A tryptophan lies at one end of a helical, largely acidic surface on the target, a HEAT repeat domain-containing protein from Streptomyces. The binder is a nanobody, numbered sequentially rather than by an antibody scheme.

Target: MESAWEELNGSHAGRRRDLCLDAVGDVLETGRLTASEAERAVERLIGIAVCDEDHWVRESALHAVCTASTHYALPYRVVEPLAVGVDAFEPLLLPYVLAILGCTHDQAALPAVERFLQHSSPDVRREAEEAVSELHWSRGSARPTAP

Starting nanobody: QVQLQESGGGLVQAGGSLRLSCAASGSIRRINAGGWYRQAPGKEREFVAGISSRGTTEYADSVKGRFTISRDNAKNTVYLQMNSLKPEDTAVYYCAVSSRFSMSGYTDSEDFYNYWGQGTQVTVSS

The predicted pose of the binder on its target:
């Protein structure tokens, strides 16, 4: 983990910063971090996803957060900046954001996700539907059958 | 030039095994979903196996229990392990990849995939 962060910070000229973020995602995928360590890493990744100008750096950051969402219980407060800034993500990135919000299993995410149920992109609509389904399961409902 | 390169095809006796590999090249940054399709002579191309971004797998009924799809993100490669091969498995096998993220994915839908390989021949002799 630390070597990926160090490489990211020391290598802006011509280095593949997105690959450094993918390495952070690989560490998250192991499930070996404490919940506190994973939340701190996710907060850094979300900051990058919201603020960076490079599409592929933003994509790698969001992908790493999605990976963390399947291995750790991320509370809504940690991912809230994605919901607040949801309109700033282009359609190719929205499926990542919607998946992250759905994986919180927190009804607070529902307003941001529901806005995309009628999006012009089929990929965005599909992930919005999955995220709504995930959020309803947090109430103890049986999981719906696959579409 | 080639974005997906399949390998591992060939001739094998019934009951044998083959492992197909599909390596994605530099213009494909990430395999968010992978799939394998096959086409026998005179037939339409059919779904064989798919693996989603989350790692969820799906198989055609004709191959369940015999074939296993997997993915190695570090090598940017999708695999198909084919065991207990039958003559009816004889076909050209195509790798398909989506760079688009989907948590559940429609891995058995051809229009989900935006990159396709050239195909590799698998021939199973009786």
């Amino acid at each position: 983990m630390e070597s990926a962060w160090e490489e990211l910070n020391g290598s802006h000229a011509g280095r593949r910063r997105d690959l450094c973020l993918d390495a952070v995602g690989d560490v998250l995928e192991t499930g070996r971090l404490t919940a506190s360590e994973a939340e701190r890493a996710v907060e850094r990744l979300i900051g990058i996803a919201v603020c960076d100008e490079d599409h592929w750096v933003r994509e790698s950051a969001l992908h790493a957060v999605c990976t963390a969402s399947t291995h750790y219980a991320l509370p809504y407060r940690v991912v809230e900046p994605l919901a607040v800034g949801v309109d700033a993500f282009e359609p190719l990135l929205l499926p990542y954001v919607l998946a992250i919000l759905g994986c919180t299993h927190d009804q607070a995410a529902l307003p941001a996700v529901e806005r995309f149920l009628q999006h012009s992109s089929p990929d965005v609509r599909r992930e919005a539907e999955e995220a709504v389904s995930e959020l309803h399961w947090s109430r103890g409902s049986a999981r719906p059958t696959a579409p | 030039q080639v974005q997906l390169q399949e390998s591992g095809g060939g001739l094998v006796q019934a009951g044998g095994s083959l492992r197909l590999s599909c390596a994605a090249s530099g213009s494909i940054r990430r395999i968010n979903a992978g799939g394998w399709y096959r086409q026998a002579p005179g037939k339409e191309r059919e779904f064989v196996a798919g693996i989603s971004s989350r790692g969820t797998t799906e198989y055609a009924d004709s191959v369940k229990g015999r074939f296993t799809i997997s993915r190695d993100n570090a090598k940017n490669t999708v695999y198909l392990q084919m065991n207990s091969l039958k003559p009816e498995d004889t076909a050209v096998y195509y790798c398909a990849v989506s760079s688009r993220f989907s948590m559940s994915g429609y891995t058995d839908s051809e229009d989900f995939y935006n990159y396709w390989g050239q195909g590799t021949q698998v021939t199973v002799s009786s």

All structures and outcomes here are computed, and none is measured in an assay. Each mutant is built on the incumbent, the best design so far. Mutations always refer to the nanobody, and their contact partners to the target.

R100V replaces a CDR3 arginine that forms a salt bridge with D123. The variant's affinity is estimated to be higher than that of the starting design, and it becomes the incumbent. Valine packs against P95 and D123, suggesting that a compact nonpolar group suits this spot better than a long charged one.

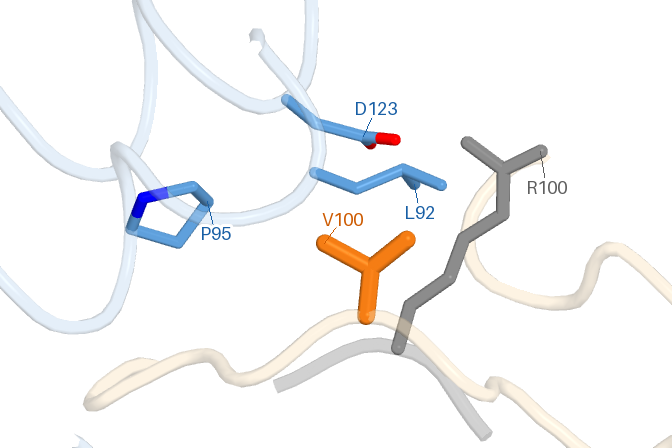
R100V beside P95 and D123, with the old side chain gray, the new one orange and target residues blue. Here and below, any dashes link polar atoms that lie close in one sampled model; the text goes by what most predictions agree on, which may be fewer bonds.

R30Y+F101N+S102A alters the CDR1 arginine paired with D22 and E59, the phenylalanine resting on C66, Y96 and A99, and a serine hydrogen-bonded to E127. This variant is predicted to show much weaker binding than the incumbent. No reliable pose emerges, perhaps because charge pairing and nonpolar packing are removed together.

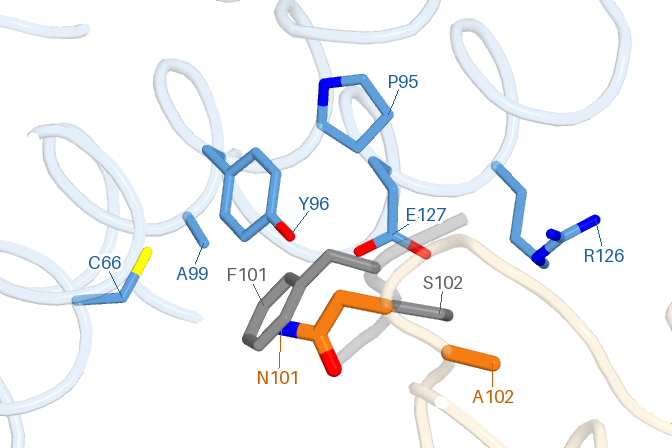
F101N and S102A near Y96 and E127, overlaid on the incumbent's pose.

R29F+R30N+S102Q changes R29, which pairs with D18 and lies against W56, along with R30 and S102. In this model, the mutations appear to leave the nanobody far worse at binding. Its placement is uncertain, but neither phenylalanine nor asparagine can form the arginines' salt bridges.

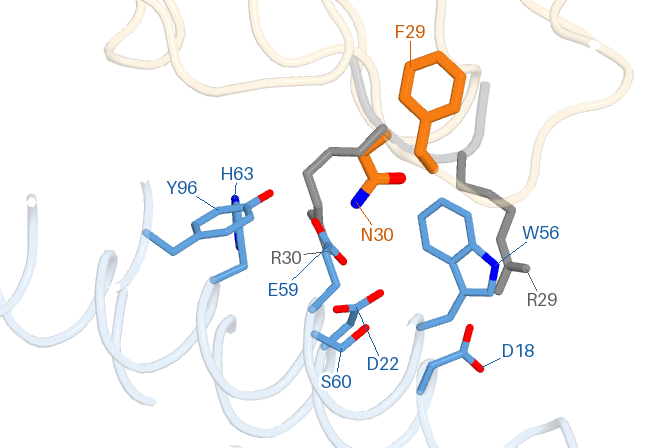
R29F and R30N near D18, D22 and W56, overlaid on the incumbent's pose.

F101Y+S102V+M103Y rewrites a CDR3 stretch in which M103 touches A99 and C103 and bonds to E127 through its backbone. The interface is plausibly far less stable, and the model cannot settle on a pose. The larger side chains may crowd the helices.

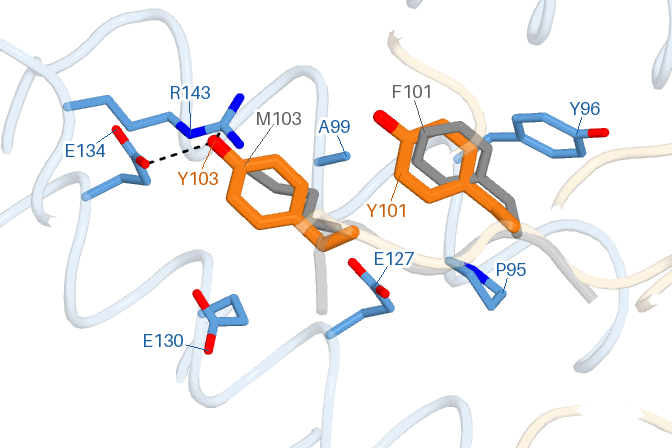
F101Y and M103Y near Y96, A99 and E127.

R30H+N32T+S104Y replaces R30, the asparagine hydrogen-bonded to Y96, and a serine that grazes E130. Predicted affinity is much lower, with no dependable pose. Histidine is shorter than arginine and mostly neutral, so it probably cannot hold D22 and E59.

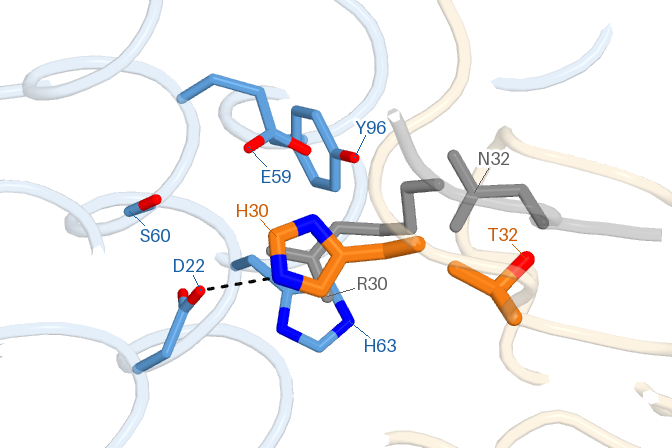
R30H and N32T near D22, E59 and Y96.

S104A alone removes the hydroxyl near E130. Affinity is estimated to be close to the incumbent's, and the mutation is not kept. Alanine only brushes R126, E127 and E130, so the hydroxyl seems to add little in this design.

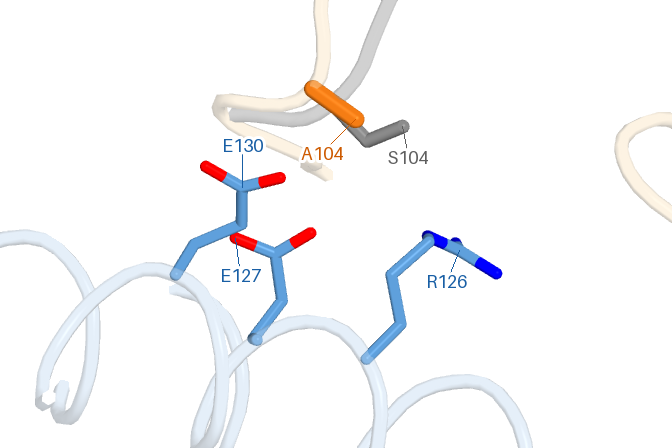
S104A beside R126, E127 and E130.

R29Y+R30T+S104F exchanges the arginines facing D18, D22 and E59, plus the serine near E130. The variant is expected to show much weaker binding, and no convincing pose is found. Loss of positive charge opposite the acidic patch is a likely cause.

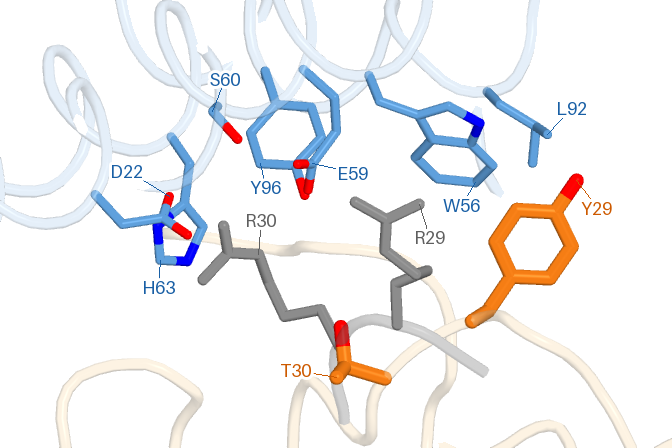
R29Y and R30T near D22, W56 and E59.

R30S+F101L+S104Y alters the salt-bridging R30, the ring against Y96 and the lightly engaged S104. The model predicts a far poorer binder and leaves its position unresolved. Serine lacks arginine's reach and charge, and leucine may cover less surface than phenylalanine.

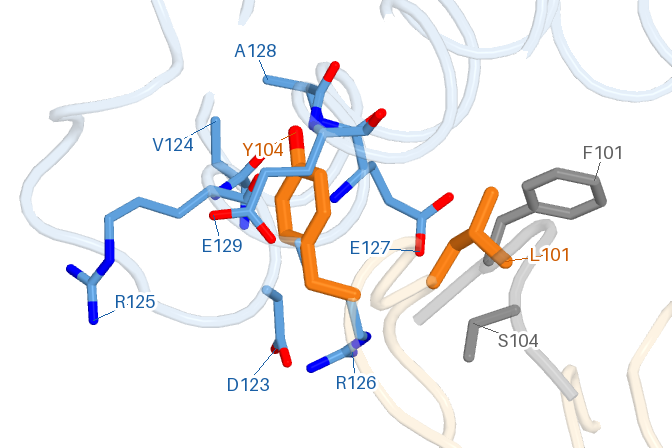
F101L and S104Y with target residues D123 to E129, overlaid on the incumbent's pose.

S104Y by itself enlarges the serine that skims E130. The interface is plausibly as stable as before, and the incumbent stays. Tyrosine reaches E134 without evident benefit, which suggests that the accompanying mutations caused the losses in earlier mutants containing it.

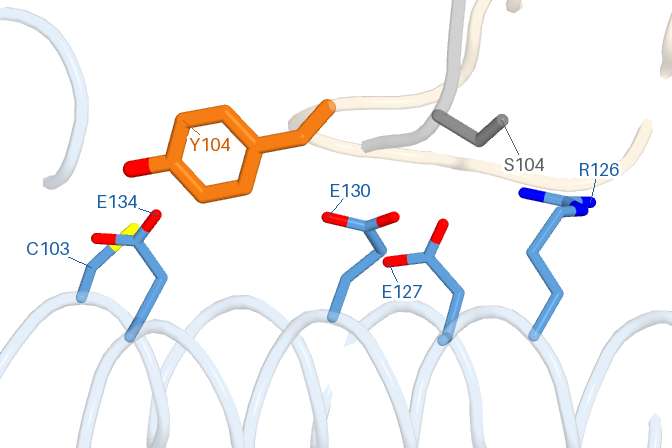
S104Y near E130 and E134.

R29Q+N32D+F112L changes the partners of D18 and Y96, plus a CDR3 residue with no steady contact. Computed affinity falls sharply, and the pose is uncertain. Removing a positive charge while adding a negative one may suit this acidic surface poorly.

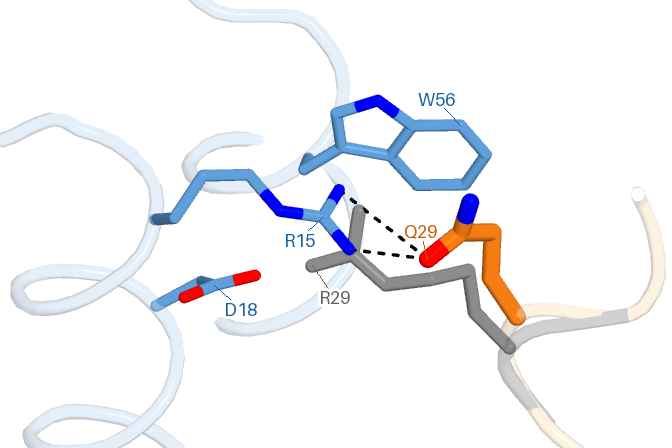
R29Q near R15, D18 and W56.

R29K+R30K+F101L swaps both salt-bridging CDR1 arginines for lysine and trims the side chain on C66, Y96 and A99. Estimated affinity is far below the incumbent's, without a trustworthy pose. Preserving charge is not enough here: arginine's forked tip, the aromatic ring or both may be needed.

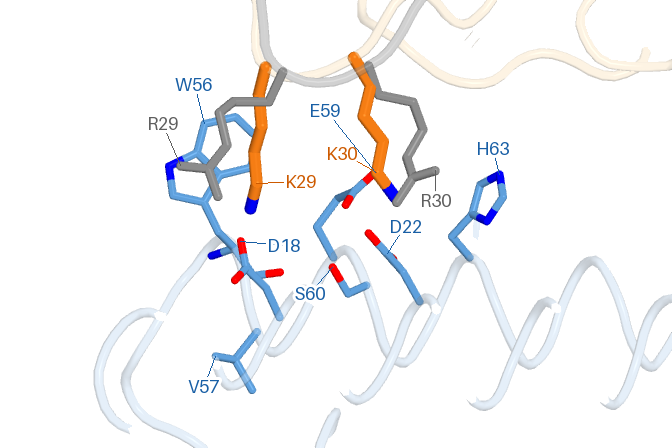
R29K and R30K near D18, D22 and E59, overlaid on the incumbent's pose.

R29L+S99D+F112Q replaces the arginine at D18 and W56, and CDR3 residues that make no lasting contact. The variant is predicted to bind more strongly, and it becomes the incumbent. L29 packs against H55, W56, E59 and L92, D99 grazes L92, and Q112 remains unengaged. The D18 salt bridge appears dispensable, although no single mutation can be credited.

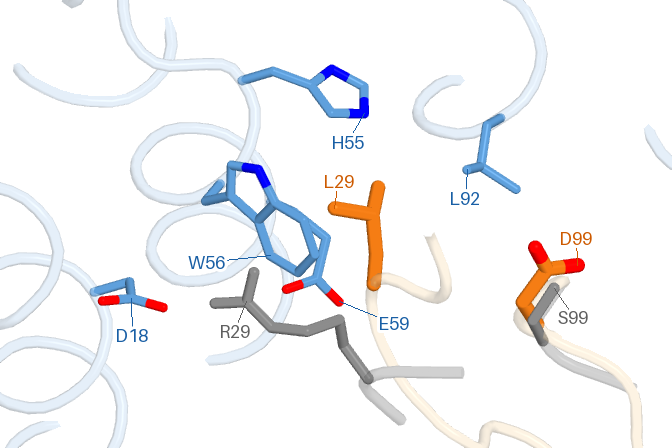
R29L and S99D near H55, W56 and L92.

R30Y+S102N+M103T changes the arginine at D22 and E59, the serine bonded to E127, and the methionine now against A99 and E130. In this model, the nanobody appears far worse at binding and has no well-defined pose. Losing R30 is a recurring suspect.

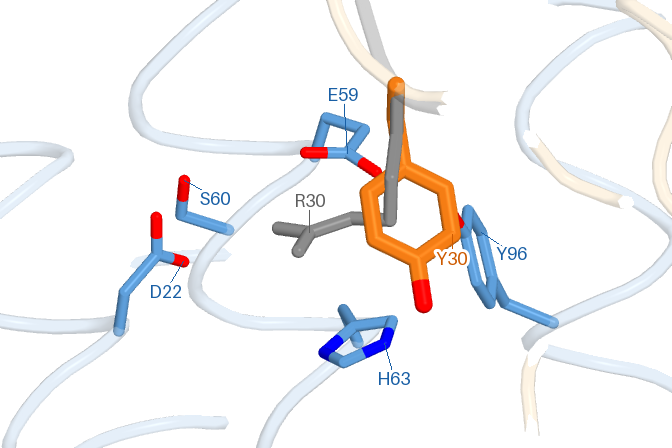
R30Y near D22, E59 and H63, overlaid on the incumbent's pose.

L29G+M103T+Q112R removes the leucine on W56, the methionine on A99 and E130, and the unengaged glutamine. The interface is plausibly more stable, and all these mutations carry forward. G29 makes only glancing contact with W56, and R112 has no steady partner. T103 keeps the backbone bond to E127 and adds a side-chain hydrogen bond, while the nanobody's S104 bonds to E130 and its Y106 bonds to and packs against R126. This polar network may explain the gain.

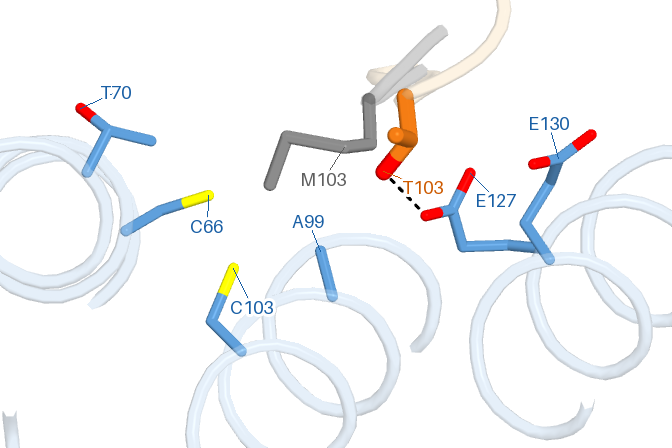
M103T near A99, E127 and E130.

N32S+V100L+F101K alters the hydrogen bond to Y96, the valine on D123, and the ring on C66, P95, Y96 and A99. Predicted affinity is much lower, and no credible pose results. Placing lysine's charge in that largely nonpolar patch is probably costly.

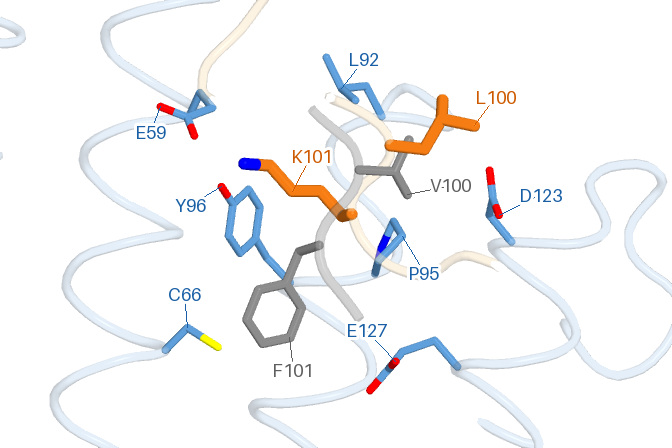
V100L and F101K near P95, Y96 and D123, overlaid on the incumbent's pose.

G29P+R54G+F101Y changes the glycine near W56, a CDR2 arginine lying on T70, and F101. Affinity is estimated to be far lower, with the placement in doubt. Proline may distort CDR1, glycine gives up the T70 contact, and tyrosine's hydroxyl may not fit; these effects cannot be separated.

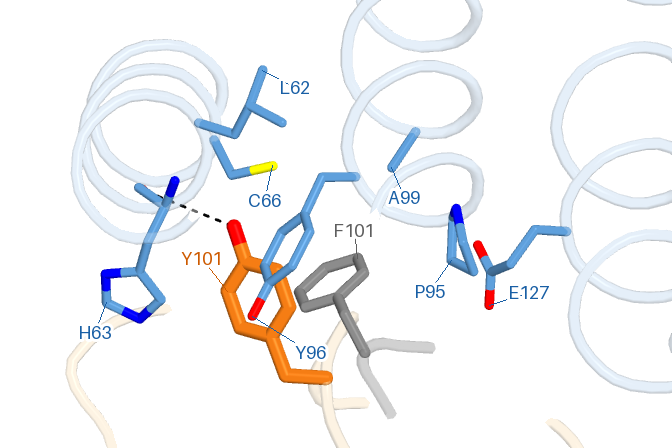
F101Y near C66, P95, Y96 and A99.

G29Y puts a ring where glycine scarcely meets W56. Binding is expected to be on par with the incumbent, which is retained. Tyrosine packs against H55, W56, E59 and L92, so the added contact apparently buys little.

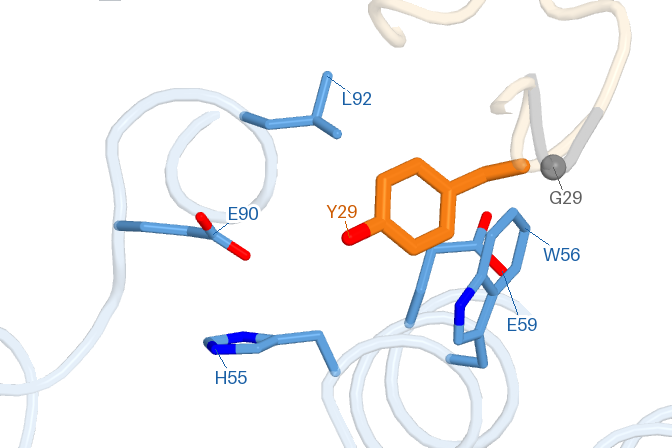
G29Y beside H55, W56, E59 and L92.

G29R+S53A+Y106D changes that glycine, a CDR2 serine with no steady contact, and the tyrosine engaging R126. The model predicts much poorer binding. R29 pairs with D18 and D22, packs on W56 and bonds to S60, but A53 and D106 have no stable partners, and the nanobody's S104 loses its bond to E130. Disruption around R126 and E130 may outweigh the new salt bridges.

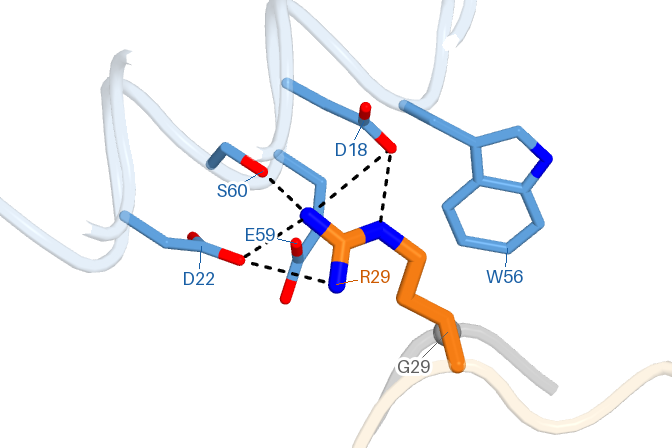
G29R near D18, D22, W56 and S60.

The best design carries R29G+S99D+R100V+M103T+F112R relative to the start. It is predicted to bind far better than the starting nanobody, with a confidently modelled interface.

Final nanobody: QVQLQESGGGLVQAGGSLRLSCAASGSIGRINAGGWYRQAPGKEREFVAGISSRGTTEYADSVKGRFTISRDNAKNTVYLQMNSLKPEDTAVYYCAVSDVFSTSGYTDSEDRYNYWGQGTQVTVSS

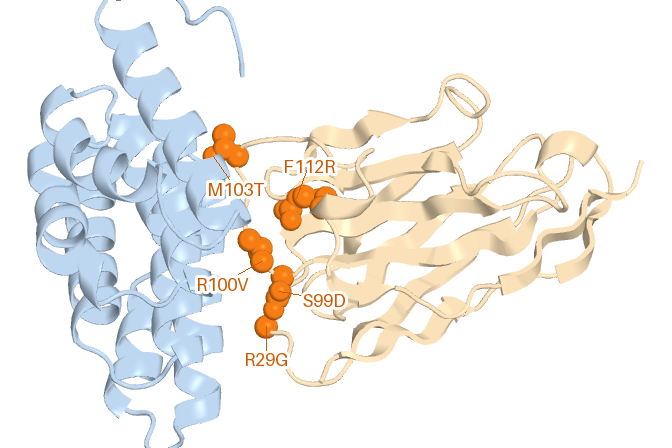
The final complex, with the target pale blue, the nanobody pale orange and side chains that differ from the start as orange spheres.

The predictions favor a nanobody with arginine at 30, bridging the target's D22 and E59 and lying against H63, and phenylalanine at 101, on the target's C66, P95, Y96 and A99. Every mutant replacing either fares far worse, though always with other mutations present. The same caveat applies to keeping asparagine at 32 for its bond to Y96 and arginine at 54 against T70.

In CDR3, they favor valine over arginine at 100, the only gain traced to a single mutation. The best design also offers hydroxyls at 103, 104 and 106 to the target's E127, E130 and R126, although 104 tolerates alanine or tyrosine in an earlier design. Position 29 accepts glycine or tyrosine about equally, and the contacts do not establish a role for 99 or 112. The changes to avoid are chiefly replacing R30 or F101 and, more tentatively, putting aspartate at 32 or 106.